Reading a Kelch repeat surface through single substitutions

Target, a Kelch repeat protein from the tapeworm Rodentolepis nana, possibly one domain of it: MWWEGLPDMSTGRFGSAAINIPELGVLVLGGQGVDAEELNTVELFQISAENSVWCSFTPMLKTIYRPVVDFFQGCVYVVGSQFSHPQTAEFLSITNGRQGQWTLISKSLSTRRYLSSMLAFSDHLYIVAEGGNVYELETSHEENVSAITSHSILN
Starting binder, a 64-residue minibinder: DEMLILYAFYKEIARKTKEYRKQGKTKDEIRSLLQAPLAEFRQVSSNKRMQRDLADFMEFVLNN

Predicted structure:
Amino acid sequence: MWWEGLPDMSTGRFGSAAINIPELGVLVLGGQGVDAEELNTVELFQISAENSVWCSFTPMLKTIYRPVVDFFQGCVYVVGSQFSHPQTAEFLSITNGRQGQWTLISKSLSTRRYLSSMLAFSDHLYIVAEGGNVYELETSHEENVSAITSHSILN
Amino acid sequence: DEMLILYAFYKEIARKTKEYRKQGKTKDEIRSLLQAPLAEFRQVSSNKRMQRDLADFMEFVLNN
Repeated sequence: MWWEGLPDMSTGRFGSAAINIPELGVLVLGGQGVDAEELNTVELFQISAENSVWCSFTPMLKTIYRPVVDFFQGCVYVVGSQFSHPQTAEFLSITNGRQGQWTLISKSLSTRRYLSSMLAFSDHLYIVAEGGNVYELETSHEENVSAITSHSILN
Repeated sequence: DEMLILYAFYKEIARKTKEYRKQGKTKDEIRSLLQAPLAEFRQVSSNKRMQRDLADFMEFVLNN
């Protein structure tokens, strides 16, 4: 038995997030580079019968350090912070096989706390922050380009 | 604002590492020298997750 090295990403990242998207591959999102620069870039890792490859994916609208990410109802949701700005949230629809564009969720969390996780429960997405606070992310969106409007604070 | 303070330390770690590499220092020498900014951050923040993240960022930079 022998081991074959996987190809390297184009960029080293610190504090990124990764998520497996069924039938697409693994997305790696955001973080910082070696010069501490914030990243909005996304890379996609795909394994096919013939090879494994990293390729550029649609970059996010904002740089995000230590994002939390989930795949929920055909969309990738990403929430996190820029060091100098409030936390932002974005989503990207991939269920119909089209390359979409990221959409900002116009209301975001007011906290600068580290986010621990995002999870789906019932028909809602929740974000857990450091210290145990829980926030609900508004996930209904209209295909008529209306922005997703708000999030709830449960605590 | 601990997050802005942490970001300033991320930038300092990156900057110092580049400077020490230009001076021809080894990875182990640089790691030793970078203990000073790690200790400085512990004096301004008791957040242990941020302290760990800063140390992990140092290792990330040293290995790239």

The binder meets a surface built from the target's loops. Phe14, Tyr65, Phe83 and Tyr114 offer aromatic surface, Val34 and Ala36 add smaller greasy patches, and Asp35, Arg66, Arg112 and Glu130 bring charge. Two binder helices do most of the work. Helix 1 reaches Phe83, Tyr65, Gln32 and Asp35, while helix 3 covers Phe14, Val34, Arg66 and Tyr114. Both the structures and the verdicts on each interface come from computation, not from laboratory measurement. Each mutant below is compared with the current lead, which at first is the starting binder.

1. Can a flexible, unbranched side chain stand in for an aromatic ring at position 57, in helix 3? With Phe57Met, the modelled interface deteriorates, and the current lead stays. Phe57 packs against the target's Phe14 and Ala36, and Met57 still reaches both. The recorded loss is nearby, where the binder's Asp53 no longer packs on Tyr114. Methionine keeps the greasy character but not the ring, which may be why it falls short.

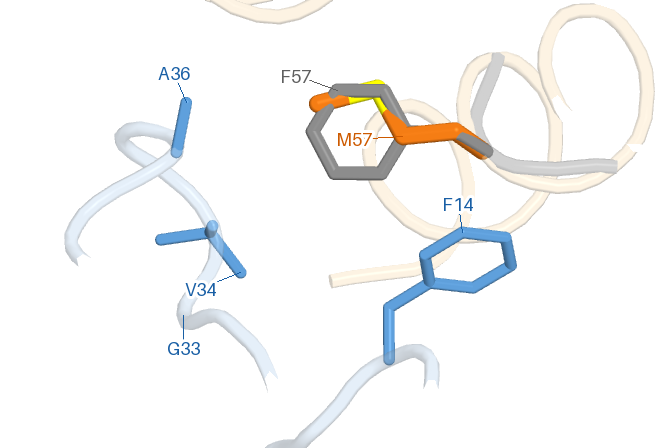
Close-up of Phe57Met, with the old side chain gray, the new one orange, and target residues including Phe14, Val34 and Ala36 blue. Each close-up shows one of several predicted models, with close polar atoms joined by dashes; the discussion ignores those that don't recur across predictions.

2. What if the same phenylalanine becomes a shorter, branched residue, Phe57Leu? Predicted affinity is much lower, and the lead is unchanged. Leu57 keeps its packing on Phe14 but loses Ala36. Asp53 gains a hydrogen bond to the target's Tyr65, yet that does not rescue the mutant. The smaller side chain probably fills less of the space beside Phe14 and Ala36.

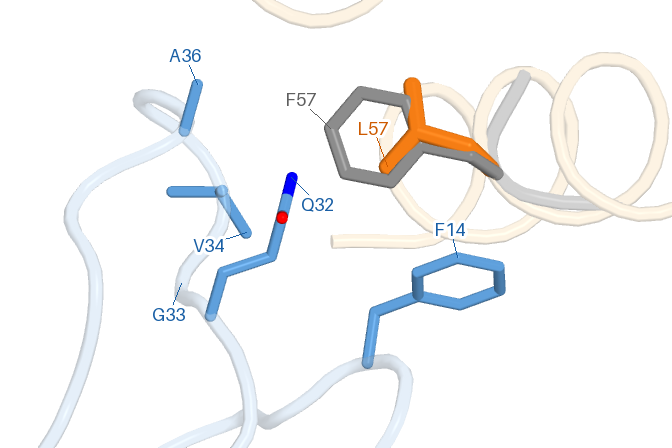
Close-up of Phe57Leu, with target residues including Phe14, Val34 and Ala36.

3. And if position 57 shrinks further, with Phe57Val? This substitution is predicted to destabilize the complex strongly, so it is not kept. The contacts change just as they do with leucine: Phe14 is retained, Ala36 is lost, and Asp53 gains a hydrogen bond to Tyr65. Valine is smaller still, and lost bulk is again a reasonable inference.

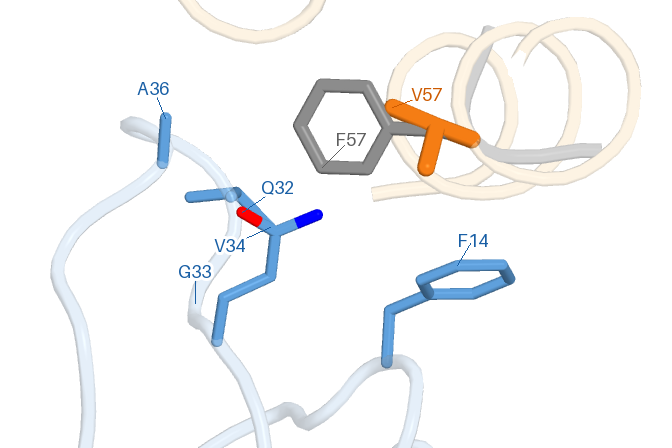
Close-up of Phe57Val, with target residues including Phe14, Val34 and Ala36.

4. Asn47 sits in a loop of the binder and has no steady contact with the target. What does a large aromatic side chain do there, in Asn47Tyr? The modelled interface is about as good as before, and the current lead stays in place. Tyr47 packs on the target's Arg113 and hydrogen-bonds to Glu130, and the binder's Asp1 now packs on Arg112. The contacts do not explain why these additions bring no predicted benefit.

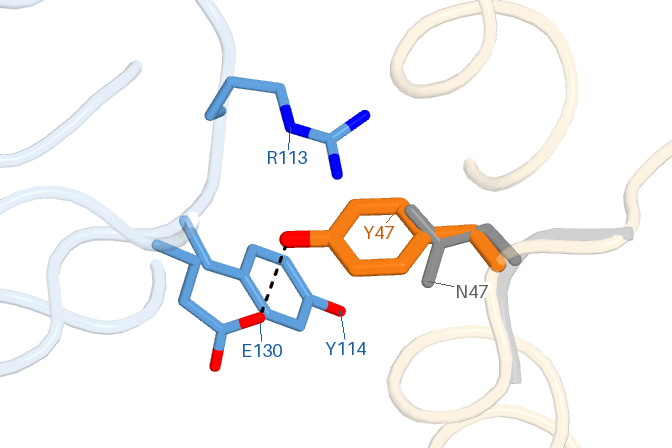
Close-up of Asn47Tyr, with the target's Arg113, Tyr114 and Glu130.

5. Ala14 is a small residue in helix 1. Would a much bigger one, Ala14Tyr, serve the interface better or worse? Much worse: predicted affinity drops sharply, and the lead is retained. Ala14 packs on the target's Asp35. Tyr14 does too, and adds Val34, but the binder's Lys18 loses its salt bridge with Asp35. The likely reason is size, with the bulky ring disturbing a charge pair that alanine leaves alone.

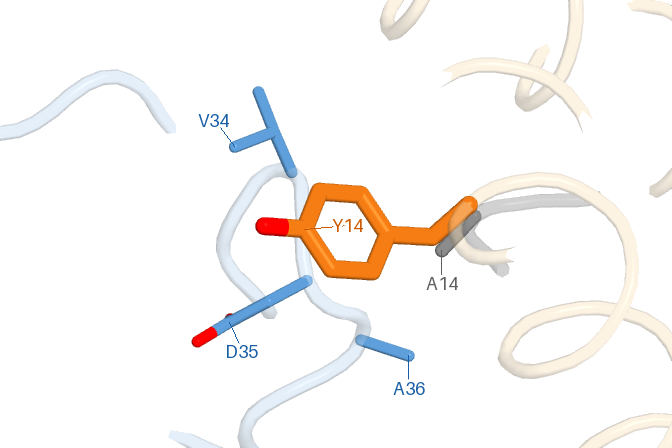
Close-up of Ala14Tyr, with the target's Val34, Asp35 and Ala36.

6. Tyr10, in helix 1, is a large aromatic residue. How does a smaller, polar, uncharged side chain compare, in Tyr10Gln? The modelled interface improves, and this mutant becomes the current lead. Tyr10 packs on Phe14, Gln32, Tyr65 and Phe83 and hydrogen-bonds to Tyr65. Gln10 keeps only the packing on Phe83 and gains a hydrogen bond to Gln32. Elsewhere, Asp53 picks up a hydrogen bond to Tyr65, while Met3 loses Tyr114. Glutamine suits a polar partner such as Gln32, though the contact list alone would not foretell a gain.

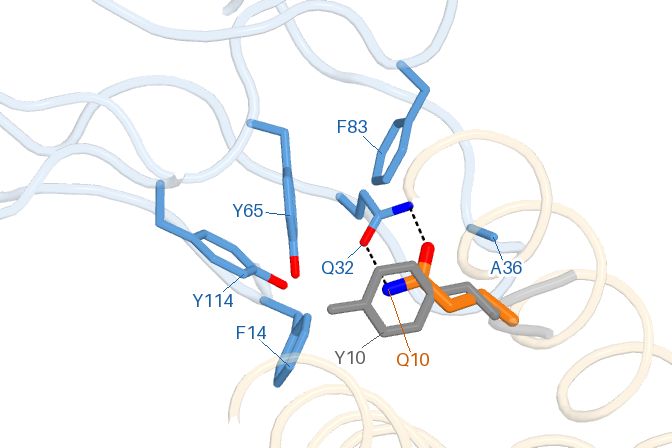
Close-up of Tyr10Gln, with target residues including Gln32, Tyr65 and Phe83.

7. Asp53, in helix 3, lies among aromatic and charged target residues. Which matters more here, its charge or the chance to add a ring, as in Asp53Tyr? The mutant is predicted to destabilize the complex, and the lead with Gln10 stands. Asp53 forms a salt bridge with Arg66, hydrogen-bonds to Tyr65 and Tyr114, and packs on Tyr114. Tyr53 packs on Phe14 and Arg66 instead. New packing by Leu4 on Phe83 and by Val61 on Val34 does not make up the difference. Losing the negative charge opposite Arg66 is the probable cause.

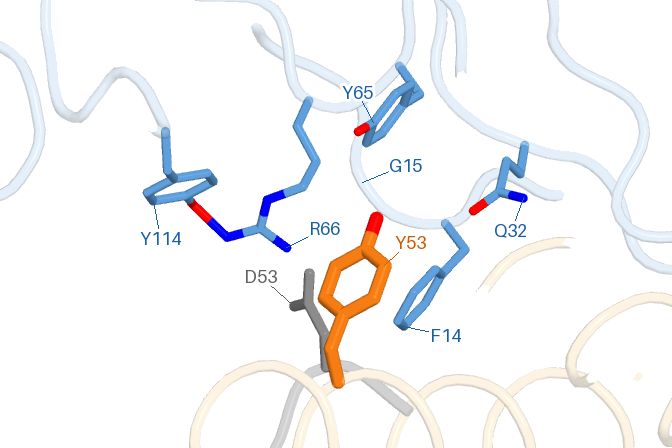
Close-up of Asp53Tyr, with target residues including Phe14, Tyr65, Arg66 and Tyr114.

8. Does Phe57Leu behave the same way now that position 10 is glutamine? Not this time: predicted affinity is essentially unchanged, and the current lead keeps Phe57. Leu57 again holds Phe14 and loses Ala36, and the binder's Tyr7 also lets go of Ala36. The contacts do not show why the penalty seen earlier disappears, but they do warn that a substitution's effect can depend on its neighbours.

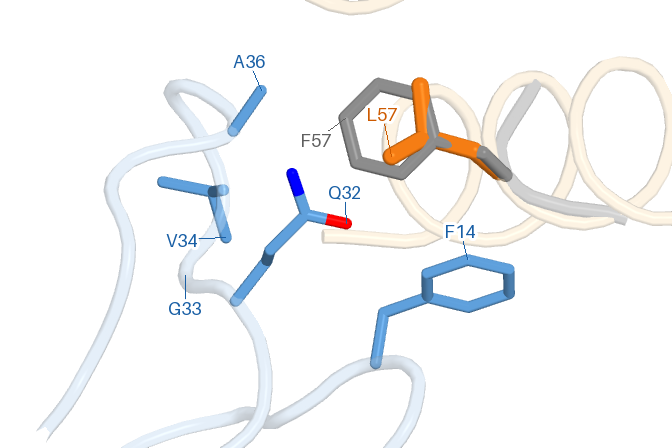
Close-up of Phe57Leu, with target residues including Phe14, Val34 and Ala36.

9. Asp1 lies in the loop at the very start of the binder. What follows from swapping its charge for a small polar group, Asp1Ser? Almost nothing: the modelled interface holds level, and the lead does not change. Asp1 forms a salt bridge with the target's Arg112, whereas Ser1 has no steady contact. Asp53 gains packing on Phe14, which may or may not offset the loss. A charge pair at the end of a chain may simply contribute little.

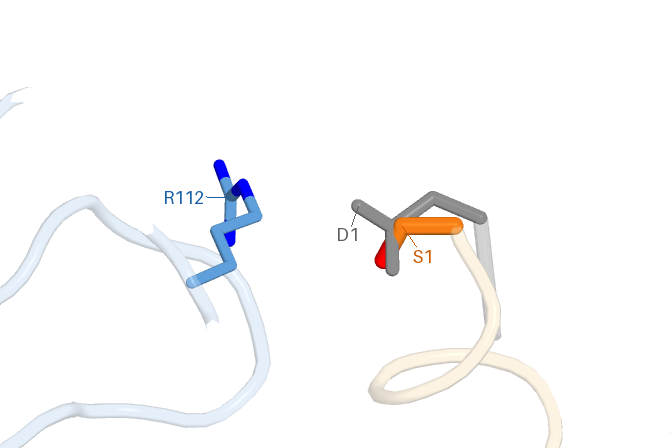
Close-up of Asp1Ser, with the target's Arg112.

10. Asp56, in helix 3, packs beside an aromatic target residue. Would a greasy side chain be a better match, as in Asp56Val? The modelled interface deteriorates, and the substitution is dropped. Both Asp56 and Val56 pack on Phe14, so the direct contact looks the same. Around it, Met3 gains Tyr114, but Leu4 loses Ser84, and Asp53 loses its hydrogen bond to Tyr65 and its packing on Tyr114. The weakened contacts of Asp53 may account for the result.

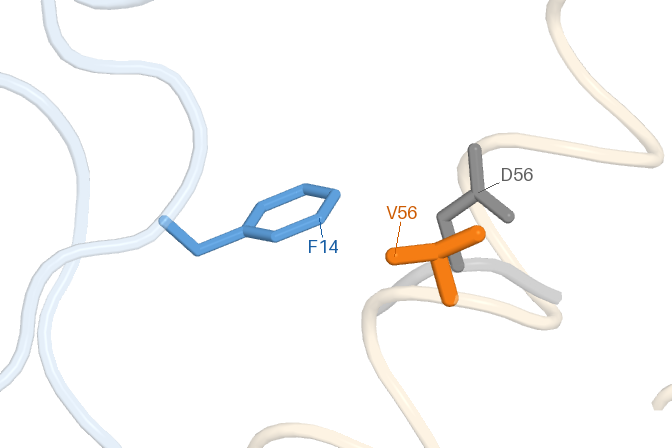
Close-up of Asp56Val, with the target's Phe14.

11. Tyr7, in helix 1, has a ring and a polar hydroxyl. How does a smaller, purely greasy residue fare in Tyr7Leu? It is predicted to stabilize the complex, and it joins Tyr10Gln in the current lead. Tyr7 packs on Ala36 and Phe83, and Leu7 keeps only Phe83. Yet Leu4 and Leu6 now pack on Phe83 as well, and Asp53 packs on Phe14. A compact hydrophobic side chain plausibly suits this greasy cluster around Phe83.

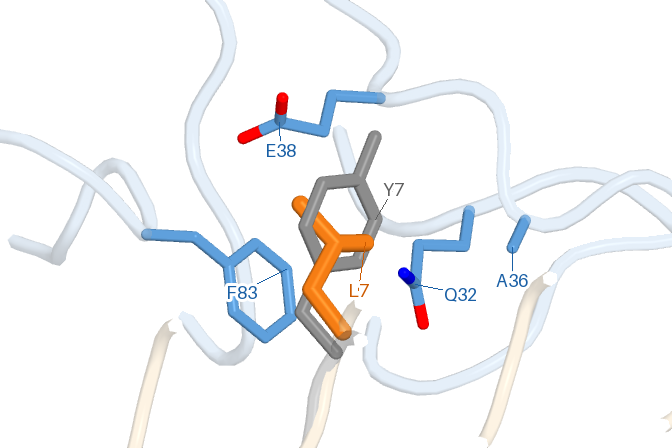
Close-up of Tyr7Leu, with target residues including Ala36 and Phe83.

12. Glu12 is also in helix 1. What does reversing its charge do, in Glu12Lys? Predicted affinity stays about the same, and the lead keeps Glu12. Neither side chain has a steady contact with the target, so a muted response is what one would expect.

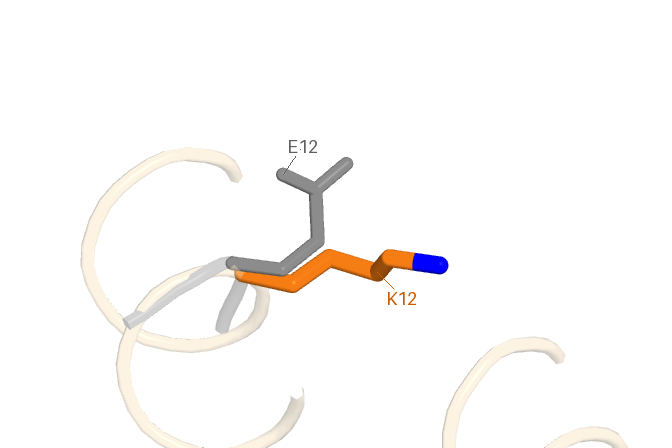
Close-up of Glu12Lys, where no target residue is close enough to be drawn.

13. With Leu7 and Gln10 both in place, does Asp1Ser matter more than before? The mutant is again level with the current lead, which remains as it is. Asp1 packs on Arg112 and forms a salt bridge with it, while Ser1 makes only a marginal contact with Phe83. The repeat fits the idea that this terminal charge pair adds little to predicted affinity.

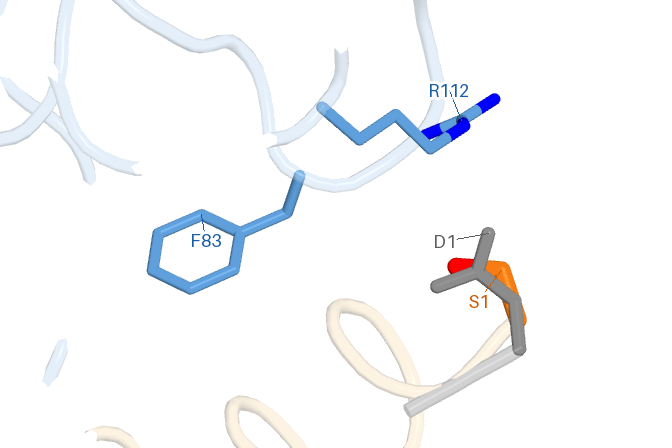
Close-up of Asp1Ser, with the target's Phe83 and Arg112.

14. If tyrosine is too different a test of Asp53, what about a small polar residue, Asp53Ser? Predicted affinity is lower, and Asp53 stays in the lead. Ser53 keeps the hydrogen bond to Tyr65. It loses the salt bridge with Arg66, the hydrogen bond to Tyr114, and the packing on Phe14 and Tyr114. Like tyrosine, serine has no negative charge to offer Arg66, which is the simplest shared explanation.

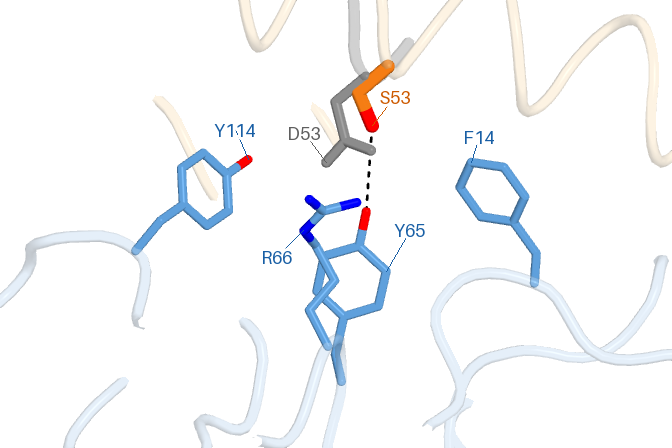
Close-up of Asp53Ser, with the target's Phe14, Tyr65, Arg66 and Tyr114.

15. Is Leu7 valued for its modest size or for its greasiness? Leu7Thr puts a smaller, more polar residue there. The modelled interface deteriorates, and leucine is kept. Thr7 still packs on Phe83, but Leu4 and Leu6 both lose their packing on that residue. Reduced hydrophobic character next to Phe83 is a likely reason, though threonine is smaller too.

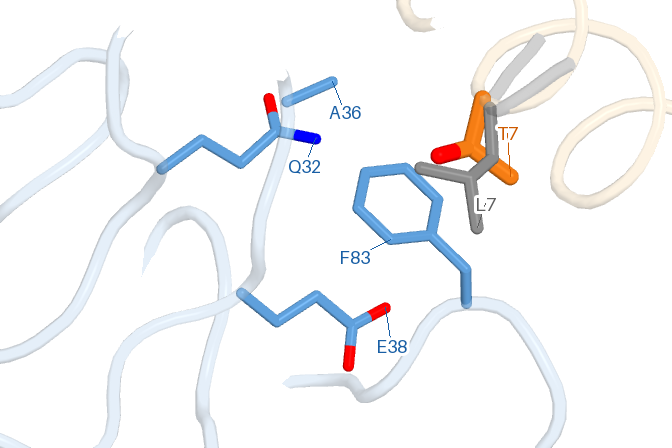
Close-up of Leu7Thr, with target residues including Ala36 and Phe83.

16. Glutamine and glutamate are nearly the same size. Does a negative charge at position 10 change anything, in Gln10Glu? It is predicted to destabilize the complex, so Gln10 remains. Glu10 retains the hydrogen bond to Gln32, and Met3 gains Tyr114. However, Leu6 loses Phe83, and Asp53 loses both Phe14 and its hydrogen bond to Tyr65. With size nearly constant, the added charge is the probable culprit.

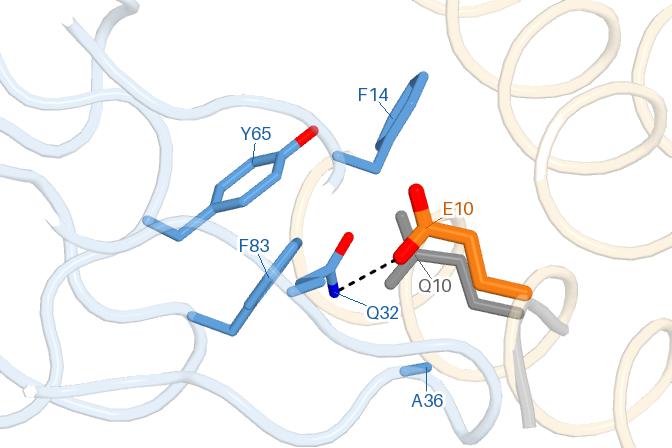
Close-up of Gln10Glu, with target residues including Gln32, Tyr65 and Phe83.

The best design overall is therefore the starting binder with Tyr10Gln + Tyr7Leu, and its modelled interface is better than the one it began with: DEMLILLAFQKEIARKTKEYRKQGKTKDEIRSLLQAPLAEFRQVSSNKRMQRDLADFMEFVLNN

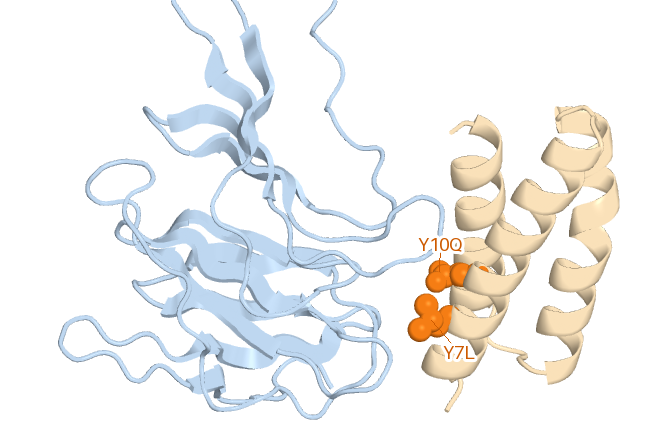
The whole final complex, with the target pale blue, the binder pale orange, and the side chains that differ from the start shown as orange spheres.

What does this target want from a binder? The predictions favor an acid at position 53, facing Arg66, Tyr65 and Tyr114, since both uncharged replacements fare worse. Near Phe83, they favor a compact greasy residue at position 7, with leucine ahead of tyrosine and threonine. Position 10, opposite Gln32, does best with a polar but neutral side chain: glutamine outranks both tyrosine and glutamate. At position 57, phenylalanine against Phe14 and Ala36 is the safest choice, although leucine is tolerated once Gln10 is present. Position 14 calls for a small residue that leaves the Lys18 pair with Asp35 intact, and aspartate is preferred to valine at position 56, for less certain reasons. Positions 1, 12 and 47 tolerate the substitutions tried. Phe60, which packs across Gly12, Arg13, Phe14, Gly33 and Val34, looks central but is never varied. What the predictions advise against is bulk beside Asp35, a lost charge opposite Arg66, and the assumption that more contacts always mean a better interface.